# Fitting a helical minibinder to an ester cyclase

How can a binder cover an oily patch while accommodating the charges around it? This site on the ester cyclase of Nitrolancea hollandica Lb mixes leucine, valine, isoleucine, methionine and phenylalanine with acidic residues and arginines. Nonpolar groups favor burial, whereas charged groups need water or a partner.

The target sequence: MSVEANMAIIQRRYQDLNRHDLDAAMTLLAPNFVFYAPGATEVTDASGWRRFFTMYYRAFPDLRFIEDQAFASGNNVALRWTAHGTQLNEFLSVPPTGKQITTLGIALFHIEGDKIAAEWLEFDQLGLVQQLGVILVRGRLASS

The starting minibinder, of 79 residues: HKKIKKIIKGFNVLIEILEEYLKEHGPNEEASAILSLAKKLKKKFERKSKKKPDSPDIMLEFEIIVSILAQMVIKLLLQ

Folding the sequences together gives this model.
Amino acid sequence: MSVEANMAIIQRRYQDLNRHDLDAAMTLLAPNFVFYAPGATEVTDASGWRRFFTMYYRAFPDLRFIEDQAFASGNNVALRWTAHGTQLNEFLSVPPTGKQITTLGIALFHIEGDKIAAEWLEFDQLGLVQQLGVILVRGRLASS
Amino acid sequence: HKKIKKIIKGFNVLIEILEEYLKEHGPNEEASAILSLAKKLKKKFERKSKKKPDSPDIMLEFEIIVSILAQMVIKLLLQ
Repeated sequence: MSVEANMAIIQRRYQDLNRHDLDAAMTLLAPNFVFYAPGATEVTDASGWRRFFTMYYRAFPDLRFIEDQAFASGNNVALRWTAHGTQLNEFLSVPPTGKQITTLGIALFHIEGDKIAAEWLEFDQLGLVQQLGVILVRGRLASS
Repeated sequence: HKKIKKIIKGFNVLIEILEEYLKEHGPNEEASAILSLAKKLKKKFERKSKKKPDSPDIMLEFEIIVSILAQMVIKLLLQ
């Protein structure tokens, strides 16, 4: 679709995510959607995408994205984003800390028709867990 | 299960690298802390995956954990 229409799809994507409405967000995914998640060794699909975001929303019930900067060319959209959240539940075997996190990330989207056909998601997962206090020199924080 | 074996292999490779690092360089607080964490998380994965061997949620969680541990090890080795 046009650059403007493709940008609008991504704007709606983050509106749905900021309401934590994964059902609504999934309506934007193409039937052949592929997801390149950070830390995963294989591509996955819409169900894997749902599991990924569910894991994060459970741990950070106030998770919210800011769309910092978007670039579009043809049927591709690149987005630089910031996320904020508070760890109120267990995350990656880290007990709840009540700590606030800020993480920066990038997502690349390929659009087919009016649907997202592919998403490449990257952010500093190590930096996120370090903000929770995971693995400080002389510390044993993550396993208790 | 193929994913369970892959995750266990990931833990074992990182543990072996850390044990070799400590052998070559002597005591190191950071390396010892990462090794202890890796062993504890491997044991937790073994318990969880035994109870729920087909859980995509457990597999996703621990694939990410192994990836983060790998980043810690790489950072250590490059110092």

All structures and binding outcomes here are computed, not measured. Each design makes changes to the reference, the best binder so far, which is initially the starting sequence.

## E61N and F62L

What happens with E61N and F62L? Binder E61 rests on target L92 and hydrogen-bonds to the S93 backbone, close to the like charge of E90; binder F62 grazes S93.

The design ranks far lower and has no reliable placement. Losing E61's contacts may outweigh any relief from repulsion, though F62L could contribute.

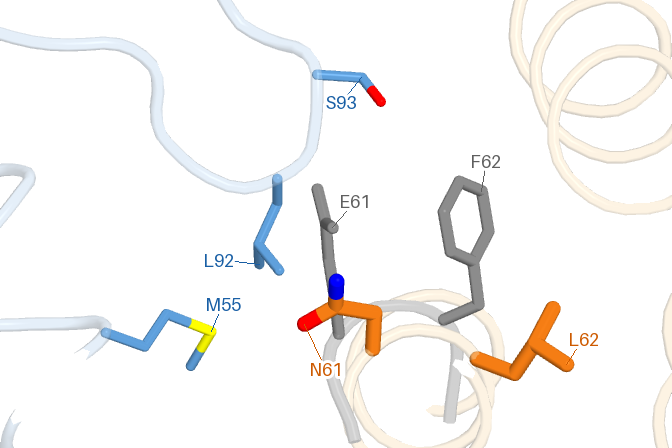
E61N and F62L, with old side chains gray, new ones orange, and target M55, L92 and S93 blue. The close-ups each come from a single predicted structure, whose polar contacts are dashed; the text counts only contacts that most of the models share.

## I34Y and K75R

Binder I34 lies against target I135, and K75 brushes target Q130. How do I34Y and K75R fare?

The modelled interaction gets weaker. R75 reaches target L126, but Y34 trades I135 for a faint contact with target L136. The ring may fit less well than isoleucine.

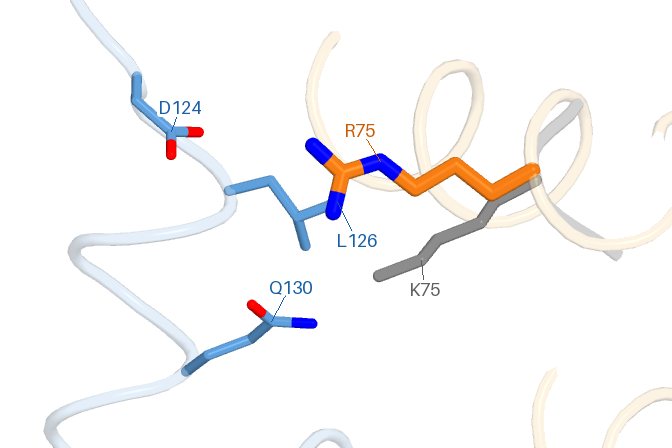
K75R beside target D124, L126 and Q130.

## K6L and L41S

What follows from K6L and L41S, where K6 hydrogen-bonds to target T41 and L41 skims target S93?

This design ranks far below the reference, with an uncertain binding position. Leucine cannot make lysine's side-chain hydrogen bond, and serine may loosen the binder's own packing.

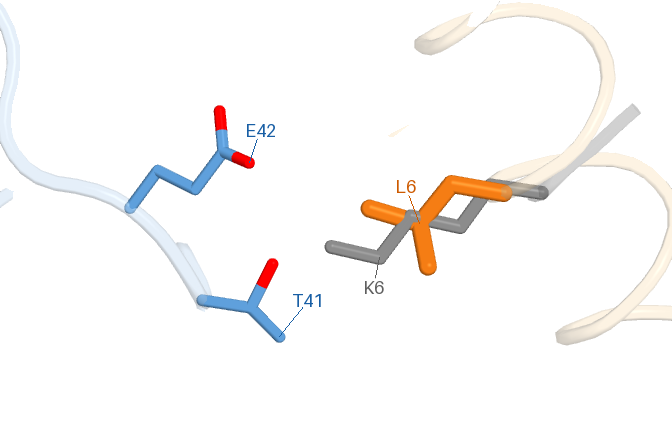
K6L near target T41 and E42.

## E61N, E63D and M72Q

Binder E61 contacts target L92 and S93, E63 grazes target G39 and A40, and M72 presses against target L126 and I135. What do E61N, E63D and M72Q do?

They weaken the modelled interaction, and no dependable arrangement emerges. A polar amide may suit M72's oily neighbors poorly, but its effect is not isolated.

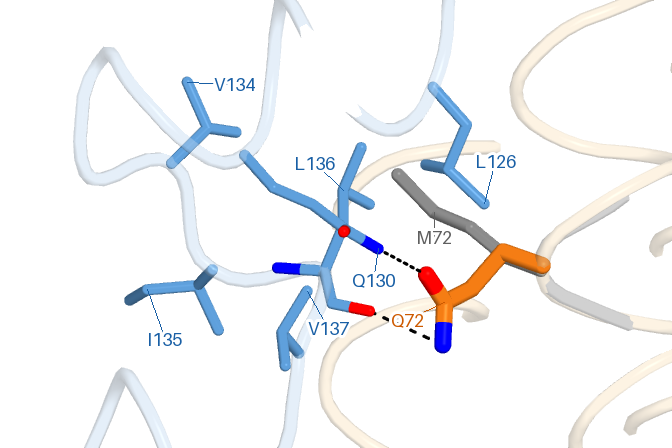
M72Q among target L126, I135, V137 and their neighbors.

## I34V, K44F and F62L

How does the binder respond to I34V, K44F and F62L? K44 forms a salt bridge with target E90 and a hydrogen bond with S93, while I34 meets target I135 and F62 brushes target S93.

The design ranks much lower, and its contacts cannot be assigned. Phenylalanine can make neither of lysine's polar links, a plausible part of the cost.

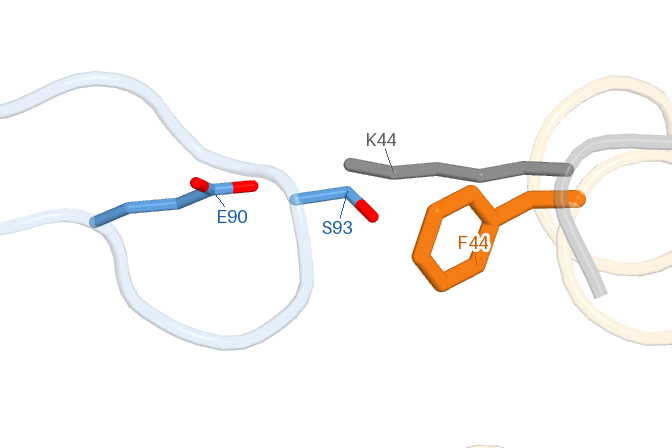
K44F beside target E90 and S93.

## D57A and L60K

Binder D57 lightly touches target R51, and L60 sits against target R51 and F52. What comes of D57A and L60K?

The modelled interaction becomes far weaker, without a trustworthy placement. Removing an acid and adding a positive charge near R51 probably creates repulsion while sacrificing nonpolar contact.

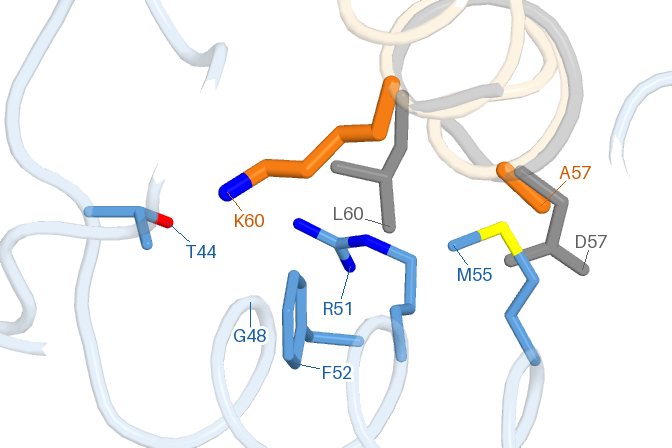
L60K and D57A laid onto the reference pose, near target R51, F52 and M55.

## S36A, S67N and Q71E

Where do S36A, S67N and Q71E leave the design? S36 has no persistent partner, S67 touches target G39, and Q71 leans on target L126.

It ranks about the same, and the reference stays. A36 and N67 make no lasting contact, and binder I68 loses target V129. E71 keeps L126 despite nearing the like charge of target D124. These contacts do not explain the even result.

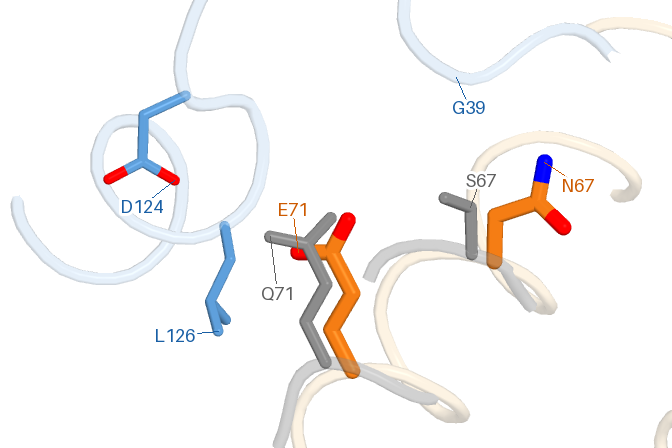
Q71E and S67N with target G39, D124 and L126.

## K3Y and E61K

Binder K3 grazes target E42, while E61 contacts target L92 and S93 beside acidic E90. What happens with K3Y and the charge reversal E61K?

The design ranks far lower. Its placement is unresolved, so the expected attraction to E90 cannot be checked, and either change could be responsible.

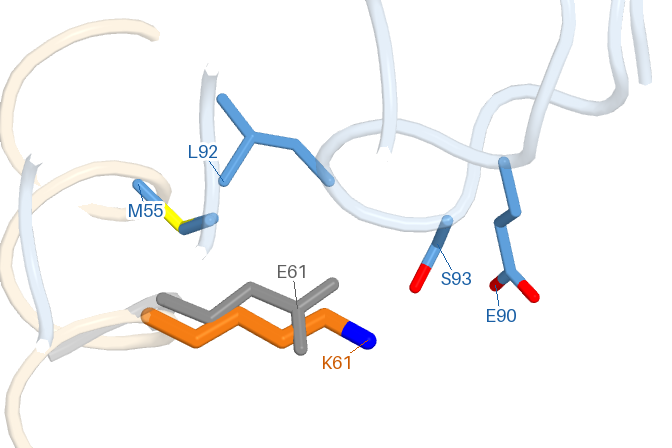
E61K near target M55, E90, L92 and S93.

## A33R and I34Y

What is the effect of A33R and I34Y, at two positions that nestle against target I135?

The modelled interaction weakens, and the binder finds no convincing position. Both designs containing Y34 rank lower, which suggests, without isolating the cause, that bulky residues fit poorly here.

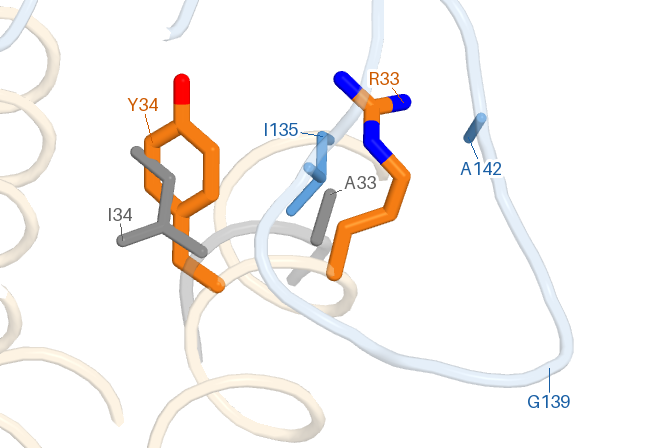
A33R and I34Y with target I135, G139 and A142.

## E61K and K75Q

Binder E61 engages target L92 and the S93 backbone, and K75 just reaches target Q130. How does E61K fare alongside K75Q?

The pair ranks lower. Yet K61 forms a salt bridge with target E90, touches L92 and hydrogen-bonds to S93, while Q75 meets target L126. These attractive contacts leave the result unexplained.

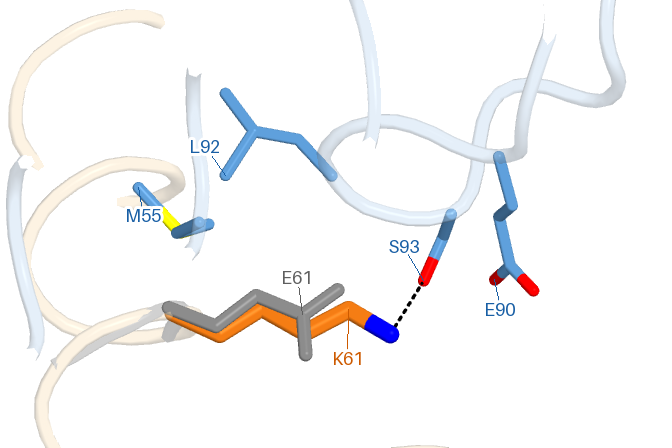
E61K among target M55, E90, L92 and S93.

## E30T and S67D

What do E30T and S67D bring, given that E30 has no steady partner and S67 rests on target G39?

The modelled interaction gets stronger, and this design becomes the reference. T30 lies against target V137, D67 only grazes target Q125, and binder K75 gains contact with target L126. Threonine's methyl group may suit the valine, although the changes are not tested separately.

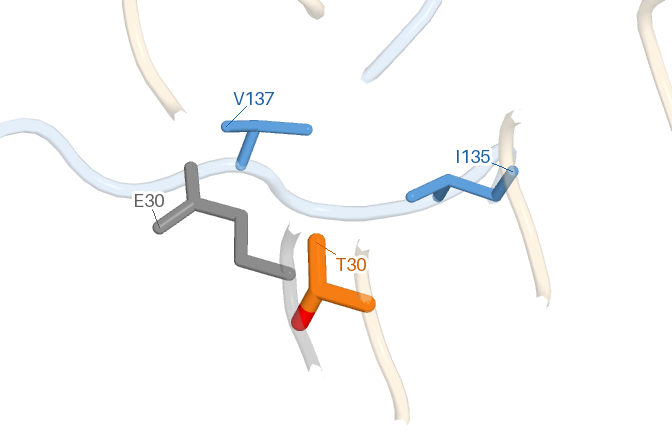
E30T beside target I135 and V137.

## L41V and E61Y

Binder L41 skims target S93, and E61 still contacts target L92 and the S93 backbone. What follows from L41V and E61Y?

The design ranks far below the new reference, with no reliable geometry. Tyrosine may crowd this target loop, or valine may disturb the binder's second helix.

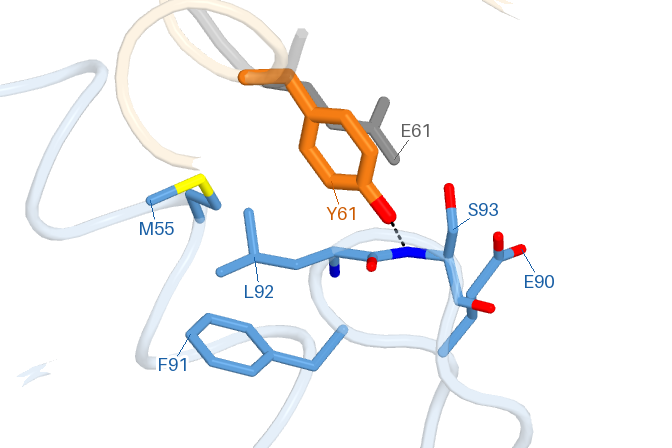
E61Y near target E90, F91, L92 and S93.

## I74T and K75E

How do I74T and K75E compare, when I74 makes no lasting contact and K75 lies on target L126 and V137?

This design ranks higher, and both changes join the reference. T74 remains without a partner, while E75 touches target V137 and R138 and forms a salt bridge with the arginine. That charge pairing is the likeliest reason, though I74T may contribute.

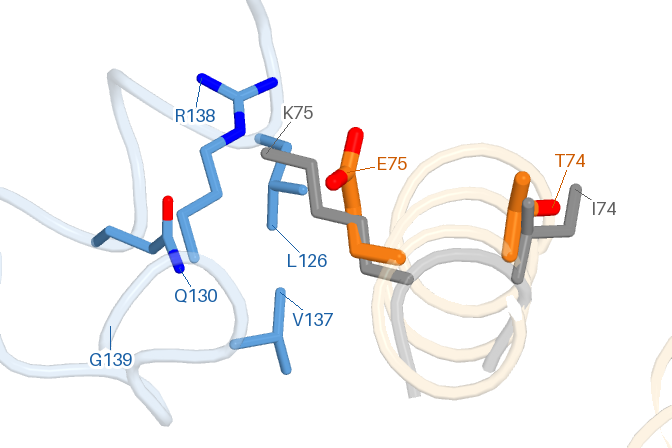
K75E and I74T with target L126, V137 and R138.

## L41Y, L60R and I68Y

Binder L41 brushes target S93, L60 covers target R51, F52 and M55, and I68 fits against target Q125, L126 and V129. What do L41Y, L60R and I68Y do?

The modelled interaction gets much weaker, and placement becomes uncertain. Arginine probably repels R51, as lysine may at the same position, and the tyrosines may be too large.

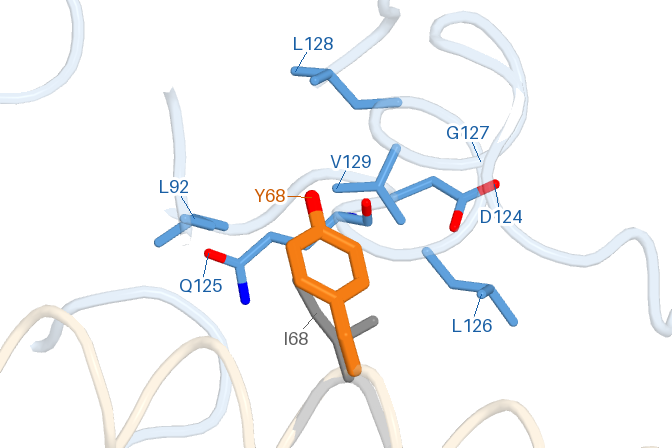
I68Y laid onto the reference pose, near target Q125, L126 and V129.

## K6N and E75W

What happens with K6N and E75W? In the reference, K6 forms a salt bridge with target E42, and E75 pairs with target R138 while touching V137.

The design ranks far lower. N6 has no steady contact, and W75 touches V137 and R138 without pairing charges. The added ring apparently cannot replace the lost salt bridges.

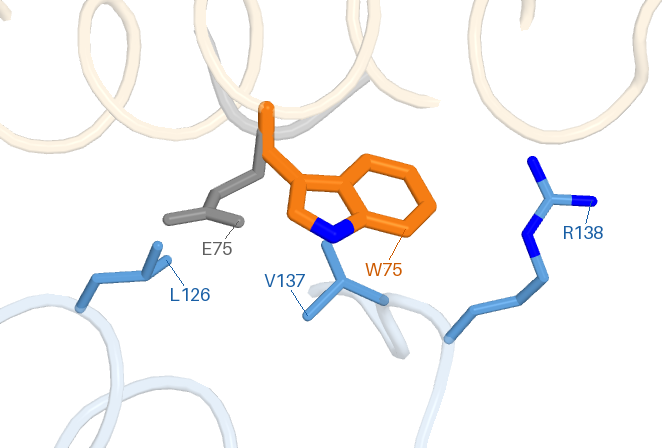
E75W beside target L126, V137 and R138.

## S49T, P56K and L77K

Binder P56 rests against target R51, whereas S49 and L77 have no persistent partners. How do S49T, P56K and L77K fare?

The modelled interaction strengthens, and all three are carried forward. K56 lies along R51 despite their like charges, while T49 and K77 make no steady contact. Binder D57 forms a salt bridge with R51 in this design, so replacing proline may adjust the start of the third helix, but the cause is unclear.

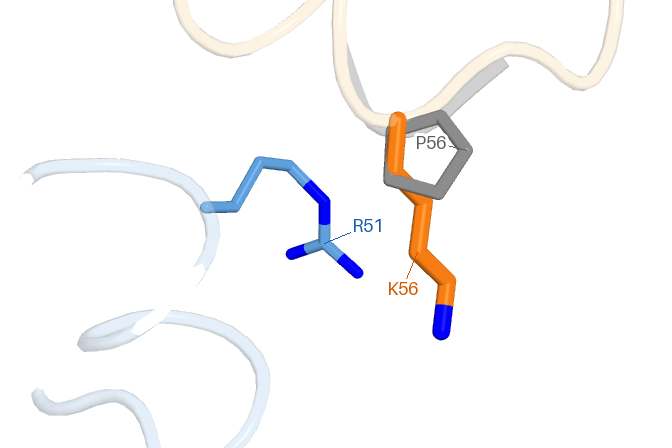
P56K next to target R51.

## What does this target want from a binder?

The best design combines E30T, S49T, P56K, S67D, I74T, K75E and L77K, and ranks far higher than the start.

Its sequence: HKKIKKIIKGFNVLIEILEEYLKEHGPNETASAILSLAKKLKKKFERKTKKKPDSKDIMLEFEIIVDILAQMVTELKLQ

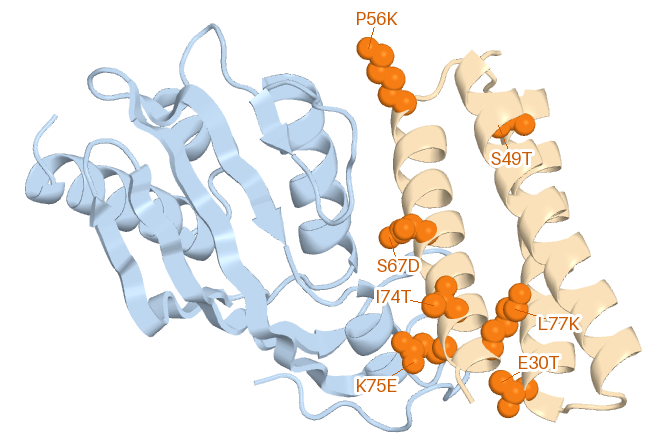
The final complex, with the target pale blue, the binder pale orange, and side chains that differ from the start as orange spheres.

The predictions favor an aliphatic face on the binder's third helix. L60 and I64 cover target F52 and M55, I64 and I65 meet target L92, and I68 and M72 lie against target L126. On the second helix, nonpolar A33, I34 and L37 gather at target I135.

Around this core, they favor complementary charges: binder K6 with target E42, K44 with target E90, D57 with target R51, and E75 with target R138. Charge alone is an incomplete guide, however. Binder K56 is tolerated beside R51, and every design replacing binder E61 ranks lower, even though that glutamate sits near E90.

The predictions argue against positive charge at binder position 60, tyrosine at 34 or 68, and removal of the surrounding salt bridges. Because every design combines changes, each of these preferences remains an inference.